The starting design is a nanobody (VHH) modelled against a Veg family protein from Bacillota, where it lies along a target strand and reaches over a neighbouring helix.

Target sequence: MQENNLIQAIRSEVEQNIGRTVVVRADKGRKRIVTKEGVIENAFDDVFTVRISNSFDMERTVSYTYTDVLTSTVKLTVY

Starting design: EVQLVESGGGVVQPGGSLRLSCAASGFTDDNARYSWVRQAPGKGPEWVSSILFKFQIIYYADSVKGRFTISRDNSKNTLYLQMNSLRPEDTALYYCARELFGQSLNFLKSSQGTLVTVSS

In silico complex, binder last:
Amino acid sequence: MQENNLIQAIRSEVEQNIGRTVVVRADKGRKRIVTKEGVIENAFDDVFTVRISNSFDMERTVSYTYTDVLTSTVKLTVY
Amino acid sequence: EVQLVESGGGVVQPGGSLRLSCAASGFTDDNARYSWVRQAPGKGPEWVSSILFKFQIIYYADSVKGRFTISRDNSKNTLYLQMNSLRPEDTALYYCARELFGQSLNFLKSSQGTLVTVSS
């Protein structure tokens, strides 16, 4: 399967879960794993966004690429 | 044709742990969805967890959130279900099932299952 077809499959999966809670586990290299919990907000052509709230009731939007999901640099757990 | 074989079931005390395995023959690198489904005595099938194998997009049922972990081993074409903090209501025959991209899950195509009994 061409890489573009796999990217579209990932995008479609993310689109189907807009509005759901997600835990995003990102491998930052050098054995550093960063985990964030938020709500899947939007799915764009190359990236999707997750709305994250911190402990001070501040909301921010973080973007991730579908390529990072394809390579398992980013792993998603949808609740 | 992909064949799935479950193993790792057994008898454990409440609060115990088990790791179930689902070995796939004829492994595919397509975005296939793999699921764990369980059936308790006298009840219908209940979906437990899913993983899109290639991308590691993971889903859990509310009843197992925080206690069960689905994972895969790229080198062995094997899926795992790590079950912790087991409760008597987790007693069931556990199946793994494969759903092709864009198709509904077909639970009845799975193999024999593996029995998990949680009893004091």

Residues are numbered sequentially along each chain, not by an antibody scheme. All structures and binding outcomes here are computed, not measured.

Binder Ile58 forms backbone hydrogen bonds with Leu76 and Val78 of the target strand. On the target helix, Glu13 makes a salt bridge with binder Arg33, accepts a hydrogen bond from binder Tyr59, and touches binder Leu52 and Ile57. Binder Phe55 covers target Leu6, Ile10 and Leu70. Each design below makes one binder mutation in the parent, the best design so far.

## Design 1: Gln56→Ala

Q: Is Gln56→Ala good or bad for predicted binding?

A: Good, and this design becomes the parent. Gln56 rests against target Lys75, whereas alanine touches target Val69 and forms a backbone hydrogen bond with target Leu76. Binder Tyr59 also gains packing against target Glu13. The small side chain may let the two backbones approach and extend their pairing.

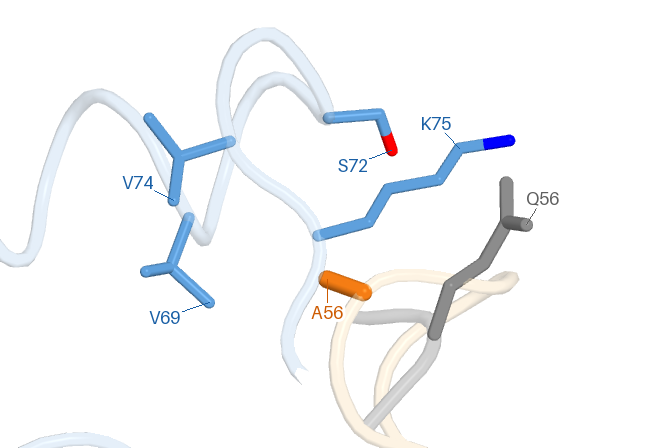
Gln56→Ala, with the old side chain in gray, the new one in orange, and target Val69, Ser72, Val74 and Lys75 in blue. Only one of the repeated predictions is pictured each time, with dashes for its possible hydrogen bonds; the text counts only contacts that most of the models share.

## Design 2: Arg33→Tyr

Q: Does Arg33→Tyr reduce the binder's predicted hold on the target?

A: Yes, greatly. Arginine forms a salt bridge with target Glu13, and with tyrosine the binder cannot be placed reliably. A neutral ring cannot supply the positive charge that probably helps anchor the complex.

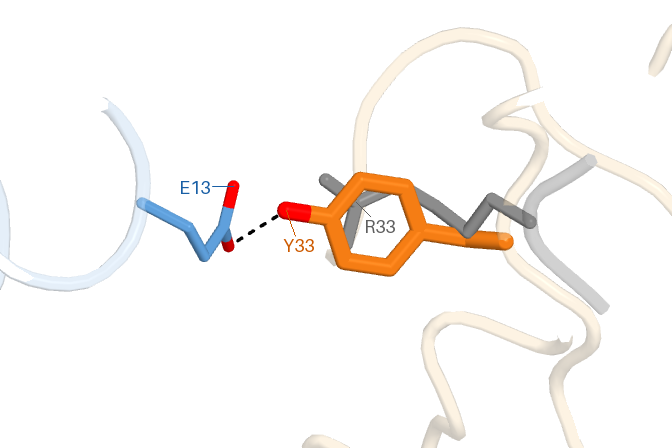
Arg33→Tyr, shown with target Glu13.

## Design 3: Phe53→Trp

Q: Does Phe53→Trp push the predicted affinity up or down?

A: Down, by a lot. In this parent, Phe53 lies against Leu6, Ala9 and Ile10 of the target helix. Tryptophan finds no lasting contact, and binder Phe55 takes over target Leu6 and Ile10, while binder Ala56 loses target Val69. The double ring may be too bulky for this nonpolar patch.

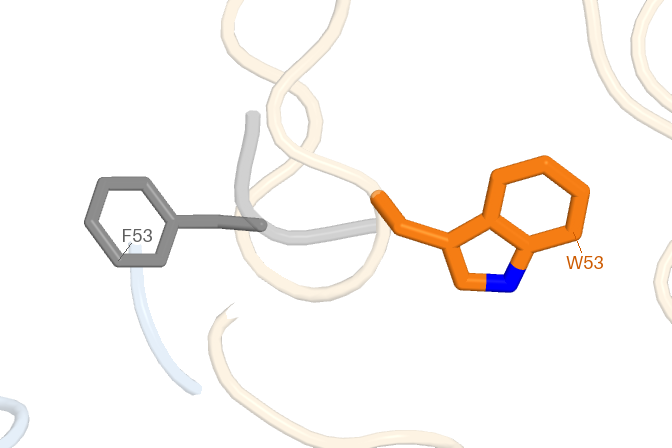
Phe53→Trp, with the parent laid onto the new pose and no target residue near enough to draw.

## Design 4: Ala56→Leu

Q: Is predicted binding preserved, improved or reduced after Ala56→Leu?

A: Sharply reduced. Leucine keeps the backbone hydrogen bond to target Leu76 but touches target Ser72 and Lys75 instead of Val69. Binder Tyr59 also stops packing against target Glu13. The larger side chain seems unable to sit where alanine's methyl group does.

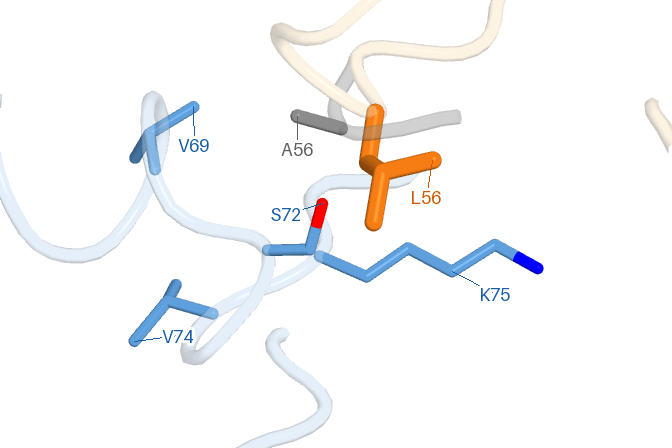
Ala56→Leu beside target Val69, Ser72, Val74 and Lys75.

## Design 5: Phe53→Tyr

Q: With Phe53→Tyr, would the binder be expected to hold on more firmly?

A: No, less firmly. The ring still meets target Ala9 and Ile10 but loses Leu6. Tyrosine differs only by a hydroxyl, a polar group that may be costly to bring near this largely nonpolar surface.

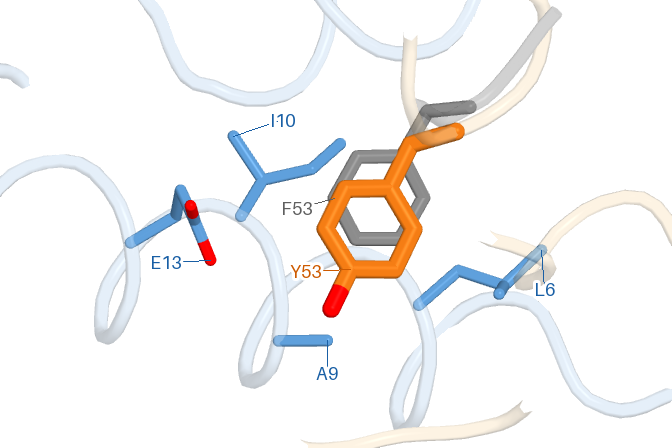
Phe53→Tyr with target Leu6, Ala9, Ile10 and Glu13.

## Design 6: Ile57→Thr

Q: Is the Ile57→Thr design worth pursuing for binding?

A: No, it is predicted to bind far worse. Isoleucine sits against target Glu13 and Val69, while the threonine design has no dependable placement. A shorter, more polar side chain probably fills the space between these target residues poorly.

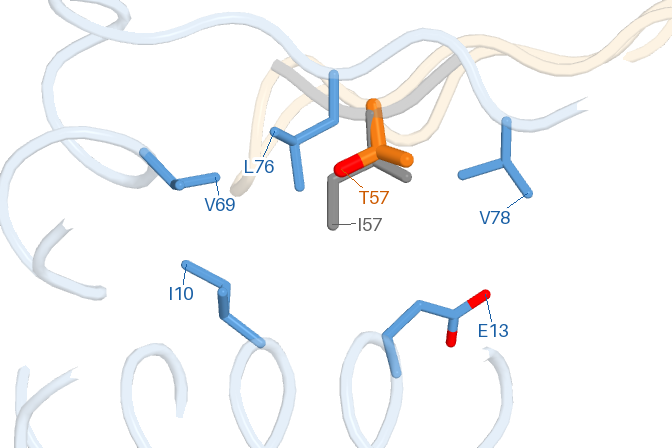
Ile57→Thr laid onto the parent's pose, with target Ile10, Glu13, Val69, Leu76 and Val78.

## Design 7: Ala56→Trp

Q: Good or bad for predicted binding: Ala56→Trp?

A: Bad. Tryptophan retains the backbone bond to target Leu76 but trades target Val69 for Lys75. Binder Phe53 loses target Leu6, Ala9 and Ile10, as binder Phe55 picks up target Ile10 and Leu70. Bulk again appears to disturb the fit, although tryptophan costs less than leucine, so size alone does not set the penalty.

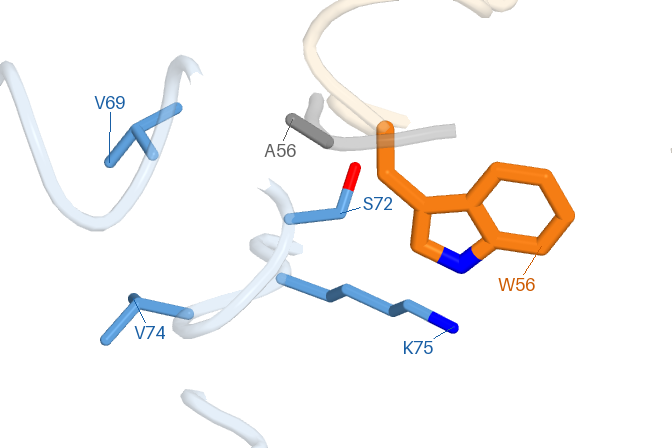
Ala56→Trp beside target Val69, Ser72, Val74 and Lys75.

## Design 8: Ile57→Lys

Q: Does Ile57→Lys weaken the modelled hold on the target?

A: Yes, severely. Isoleucine's contacts with target Glu13 and Val69 give way to a complex too uncertain to interpret. Lysine could in principle pair with a glutamate, but this result and the threonine one suggest that the position needs nonpolar packing.

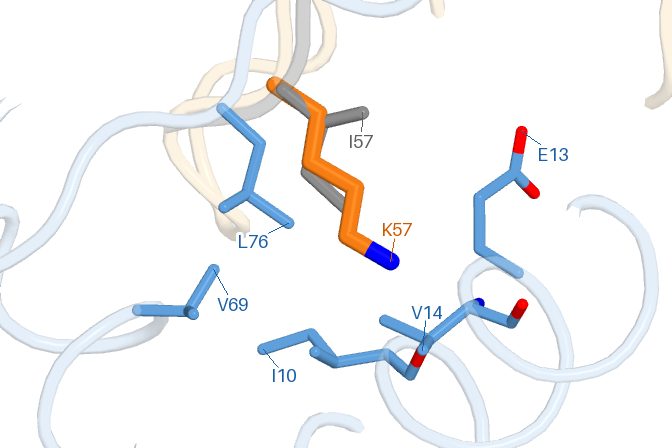
Ile57→Lys laid onto the parent's pose, with target Ile10, Glu13, Val14, Val69 and Leu76.

## Design 9: Gly102→Pro

Q: Which way does Gly102→Pro move the computed affinity?

A: Up, and the new parent carries both Ala56 and Pro102. Neither glycine nor proline touches the target consistently, and binder Phe53 even loses target Leu6, so the contacts do not explain the gain. One possibility is that proline, which restricts the backbone far more than glycine, steadies this binder loop.

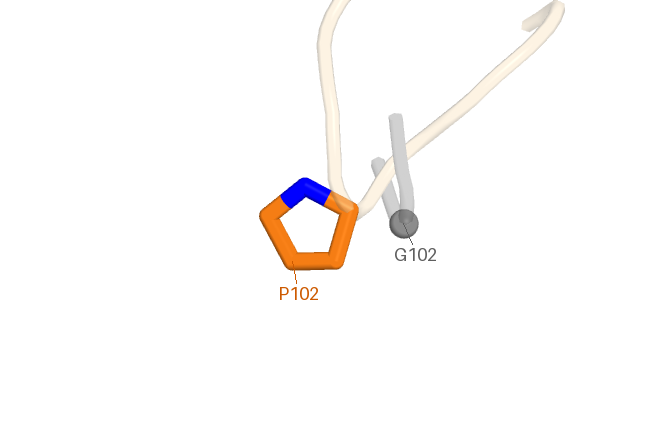
Gly102→Pro, with no target residue near enough to draw.

## Design 10: Arg33→Ile

Q: Does Arg33→Ile preserve, improve or reduce predicted binding?

A: It reduces it greatly. Isoleucine cannot replace the salt bridge to target Glu13, and no trustworthy binding arrangement emerges. An aromatic and an aliphatic replacement fare alike, which points to a need for arginine's charge and perhaps its reach.

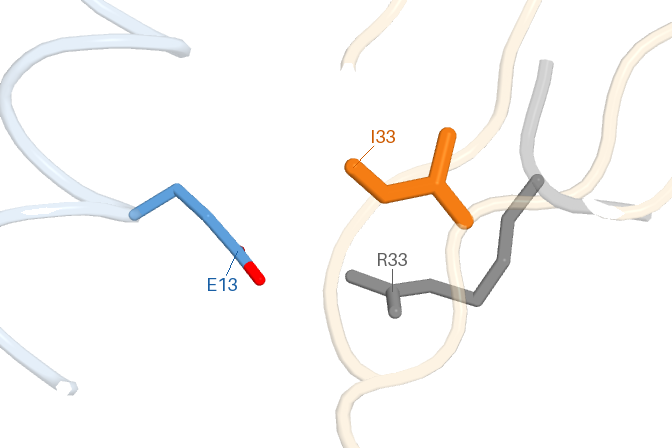
Arg33→Ile, shown with target Glu13.

## Design 11: Phe53→Met

Q: Would Phe53→Met give the binder a firmer predicted grip?

A: No, a looser one. Phe53 now lies against target Ala9, Ile10 and Glu13, and methionine keeps none of these contacts. Binder Phe101 gains target Glu13, but binder Phe55 loses target Ser72 and Lys75. Being nonpolar is apparently not enough, and a flexible chain may cover the helix less well than a flat ring.

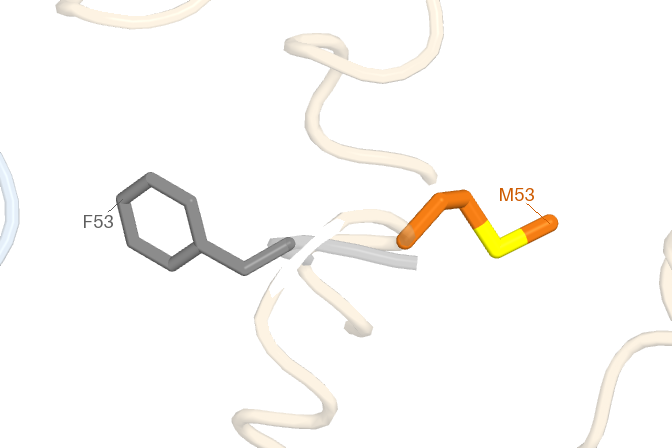
Phe53→Met, with the parent laid onto the new pose and no target residue near enough to draw.

## Design 12: Ile58→Thr

Q: Is Ile58→Thr a mutation to pursue?

A: No, predicted binding is much weaker. The backbone bonds to target Leu76 and Val78 remain, and packing against target Thr77 becomes a hydrogen bond. However, the binder shifts: its Asn31 leaves target Leu6, its Phe53 leaves target Ala9 and Ile10, and its Phe55 moves onto that patch. The new hydrogen bond, which must compete with water, may not repay the lost nonpolar contact.

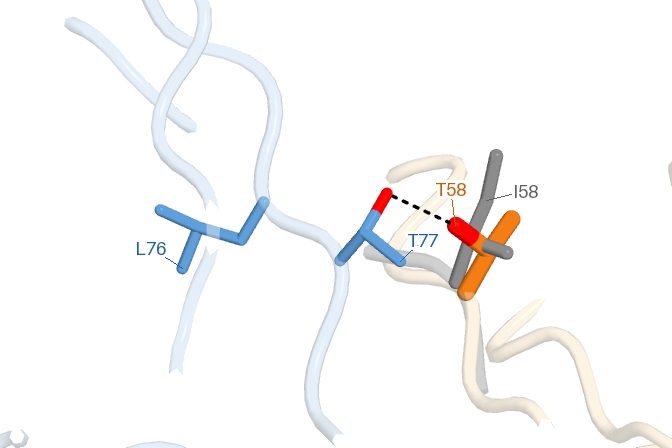
Ile58→Thr beside target Leu76 and Thr77.

## Design 13: Ala56→Met

Q: Is Ala56→Met good or bad for modelled binding?

A: Very bad. Methionine keeps only the backbone bond to target Leu76 and loses target Val69, while binder Phe55 loses target Lys75. Glutamine, leucine and tryptophan also miss target Val69, suggesting that this contact needs a small residue.

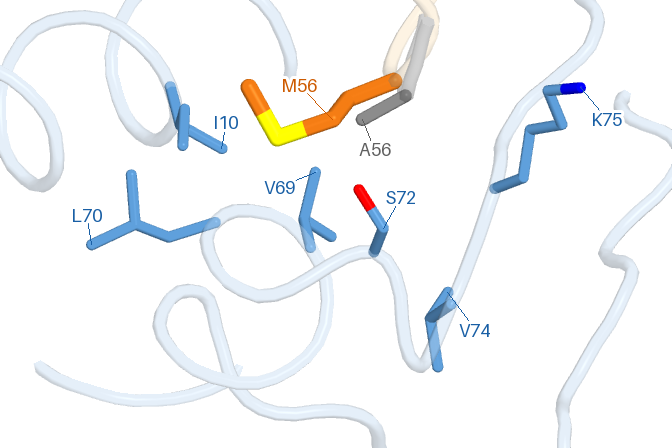
Ala56→Met among target Ile10, Val69, Leu70, Ser72, Val74 and Lys75.

## Design 14: Phe53→Trp

Q: With Pro102 now in the parent, does Phe53→Trp reduce the expected hold?

A: Yes, and again by a wide margin. Tryptophan gives up phenylalanine's contacts with target Ala9, Ile10 and Glu13. Binder Phe55 moves from target Ser72 and Lys75 to Leu6, Ile10 and Leu70, and binder Asn31 loses target Leu6. The same outcome in two parents suggests that the larger ring itself fits poorly.

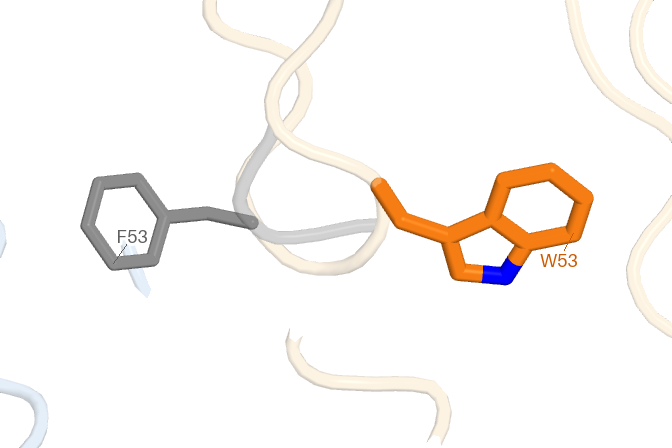
Phe53→Trp, with the Pro102 parent laid onto the new pose and no target residue near enough to draw.

## Design 15: Ile58→Leu

Q: Does predicted affinity rise or fall with Ile58→Leu?

A: It rises, and Leu58 joins Ala56 and Pro102 in the parent. Both isomers form backbone bonds with target Leu76 and Val78 and rest against target Thr77, so the contacts leave the gain unexplained. Leucine stays nonpolar, unlike threonine, and its branch point farther from the backbone may fit more comfortably.

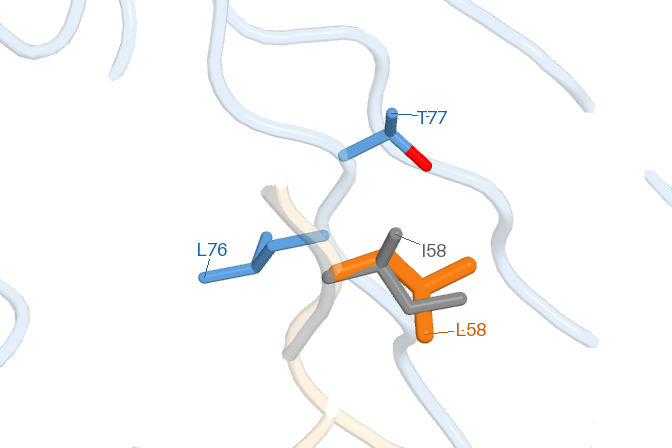
Ile58→Leu beside target Leu76 and Thr77.

## Design 16: Asn31→Ser

Q: Following Asn31→Ser, is computed binding preserved, improved or reduced?

A: Much reduced. Asparagine touches Leu6 on the target helix, whereas serine touches target Met1 at the chain's tip. Binder Phe55 also loses target Ser72. Chain ends are often mobile, so the new contact may be a poor substitute.

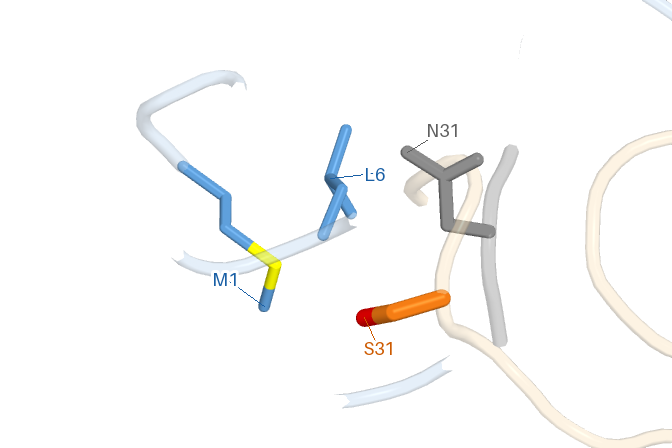
Asn31→Ser with target Met1 and Leu6.

## Design 17: Leu52→Asn

Q: Would a binder carrying Leu52→Asn be predicted to hold more firmly?

A: No, far less firmly. Leucine presses against target Glu13, which asparagine only grazes. The binder shifts, its Phe53 losing target Ala9 and Ile10 and its Asn31 moving from target Leu6 to Ala9. Leucine probably covers the nonpolar stem of the glutamate, a role that suits a polar amide poorly.

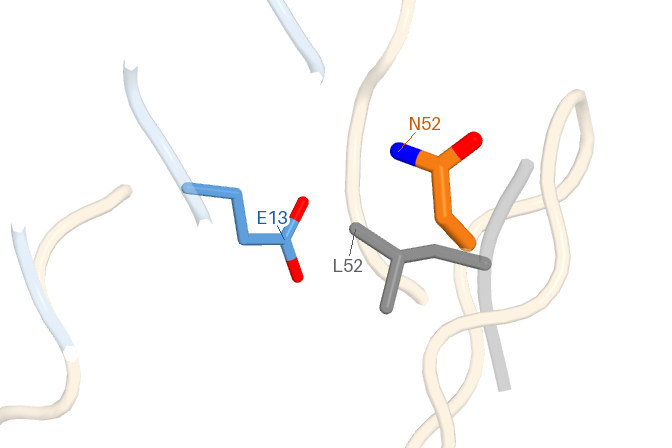
Leu52→Asn, shown with target Glu13.

## The final design

Design 15 is the best overall, combining Gln56→Ala, Ile58→Leu and Gly102→Pro. It is predicted to bind far better than the starting design, and its interface is modelled with confidence.

Final sequence: EVQLVESGGGVVQPGGSLRLSCAASGFTDDNARYSWVRQAPGKGPEWVSSILFKFAILYYADSVKGRFTISRDNSKNTLYLQMNSLRPEDTALYYCARELFPQSLNFLKSSQGTLVTVSS

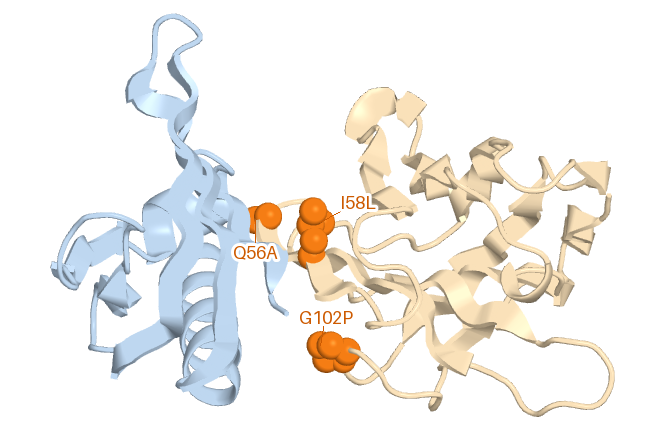
The final complex, with the target in pale blue, the binder in pale orange, and binder Ala56, Leu58 and Pro102 as orange spheres.

## What this target wants

Along the target strand, the predictions favor backbone pairing with Leu76 and Val78. This goes best with a small alanine at binder position 56, against target Val69, and a nonpolar leucine at binder position 58, against target Thr77.

At the target helix, they favor surrounding Glu13 with a positive charge from binder Arg33 and nonpolar packing from binder Leu52 and Ile57. Binder Phe53 supplies a plain aromatic ring for target Ala9 and Ile10, and binder Asn31 reaches target Leu6. Binder Tyr59 hydrogen-bonds to target Glu13 and Asn17, though no mutation tests its importance. Proline is favored over glycine at binder position 102, for reasons the contacts do not show.

In the binder, the predictions argue against removing the charge at 33, enlarging 56, placing polar residues at 52, 57 or 58, shortening 31 to serine, or exchanging Phe53 for a larger, more polar or more flexible side chain.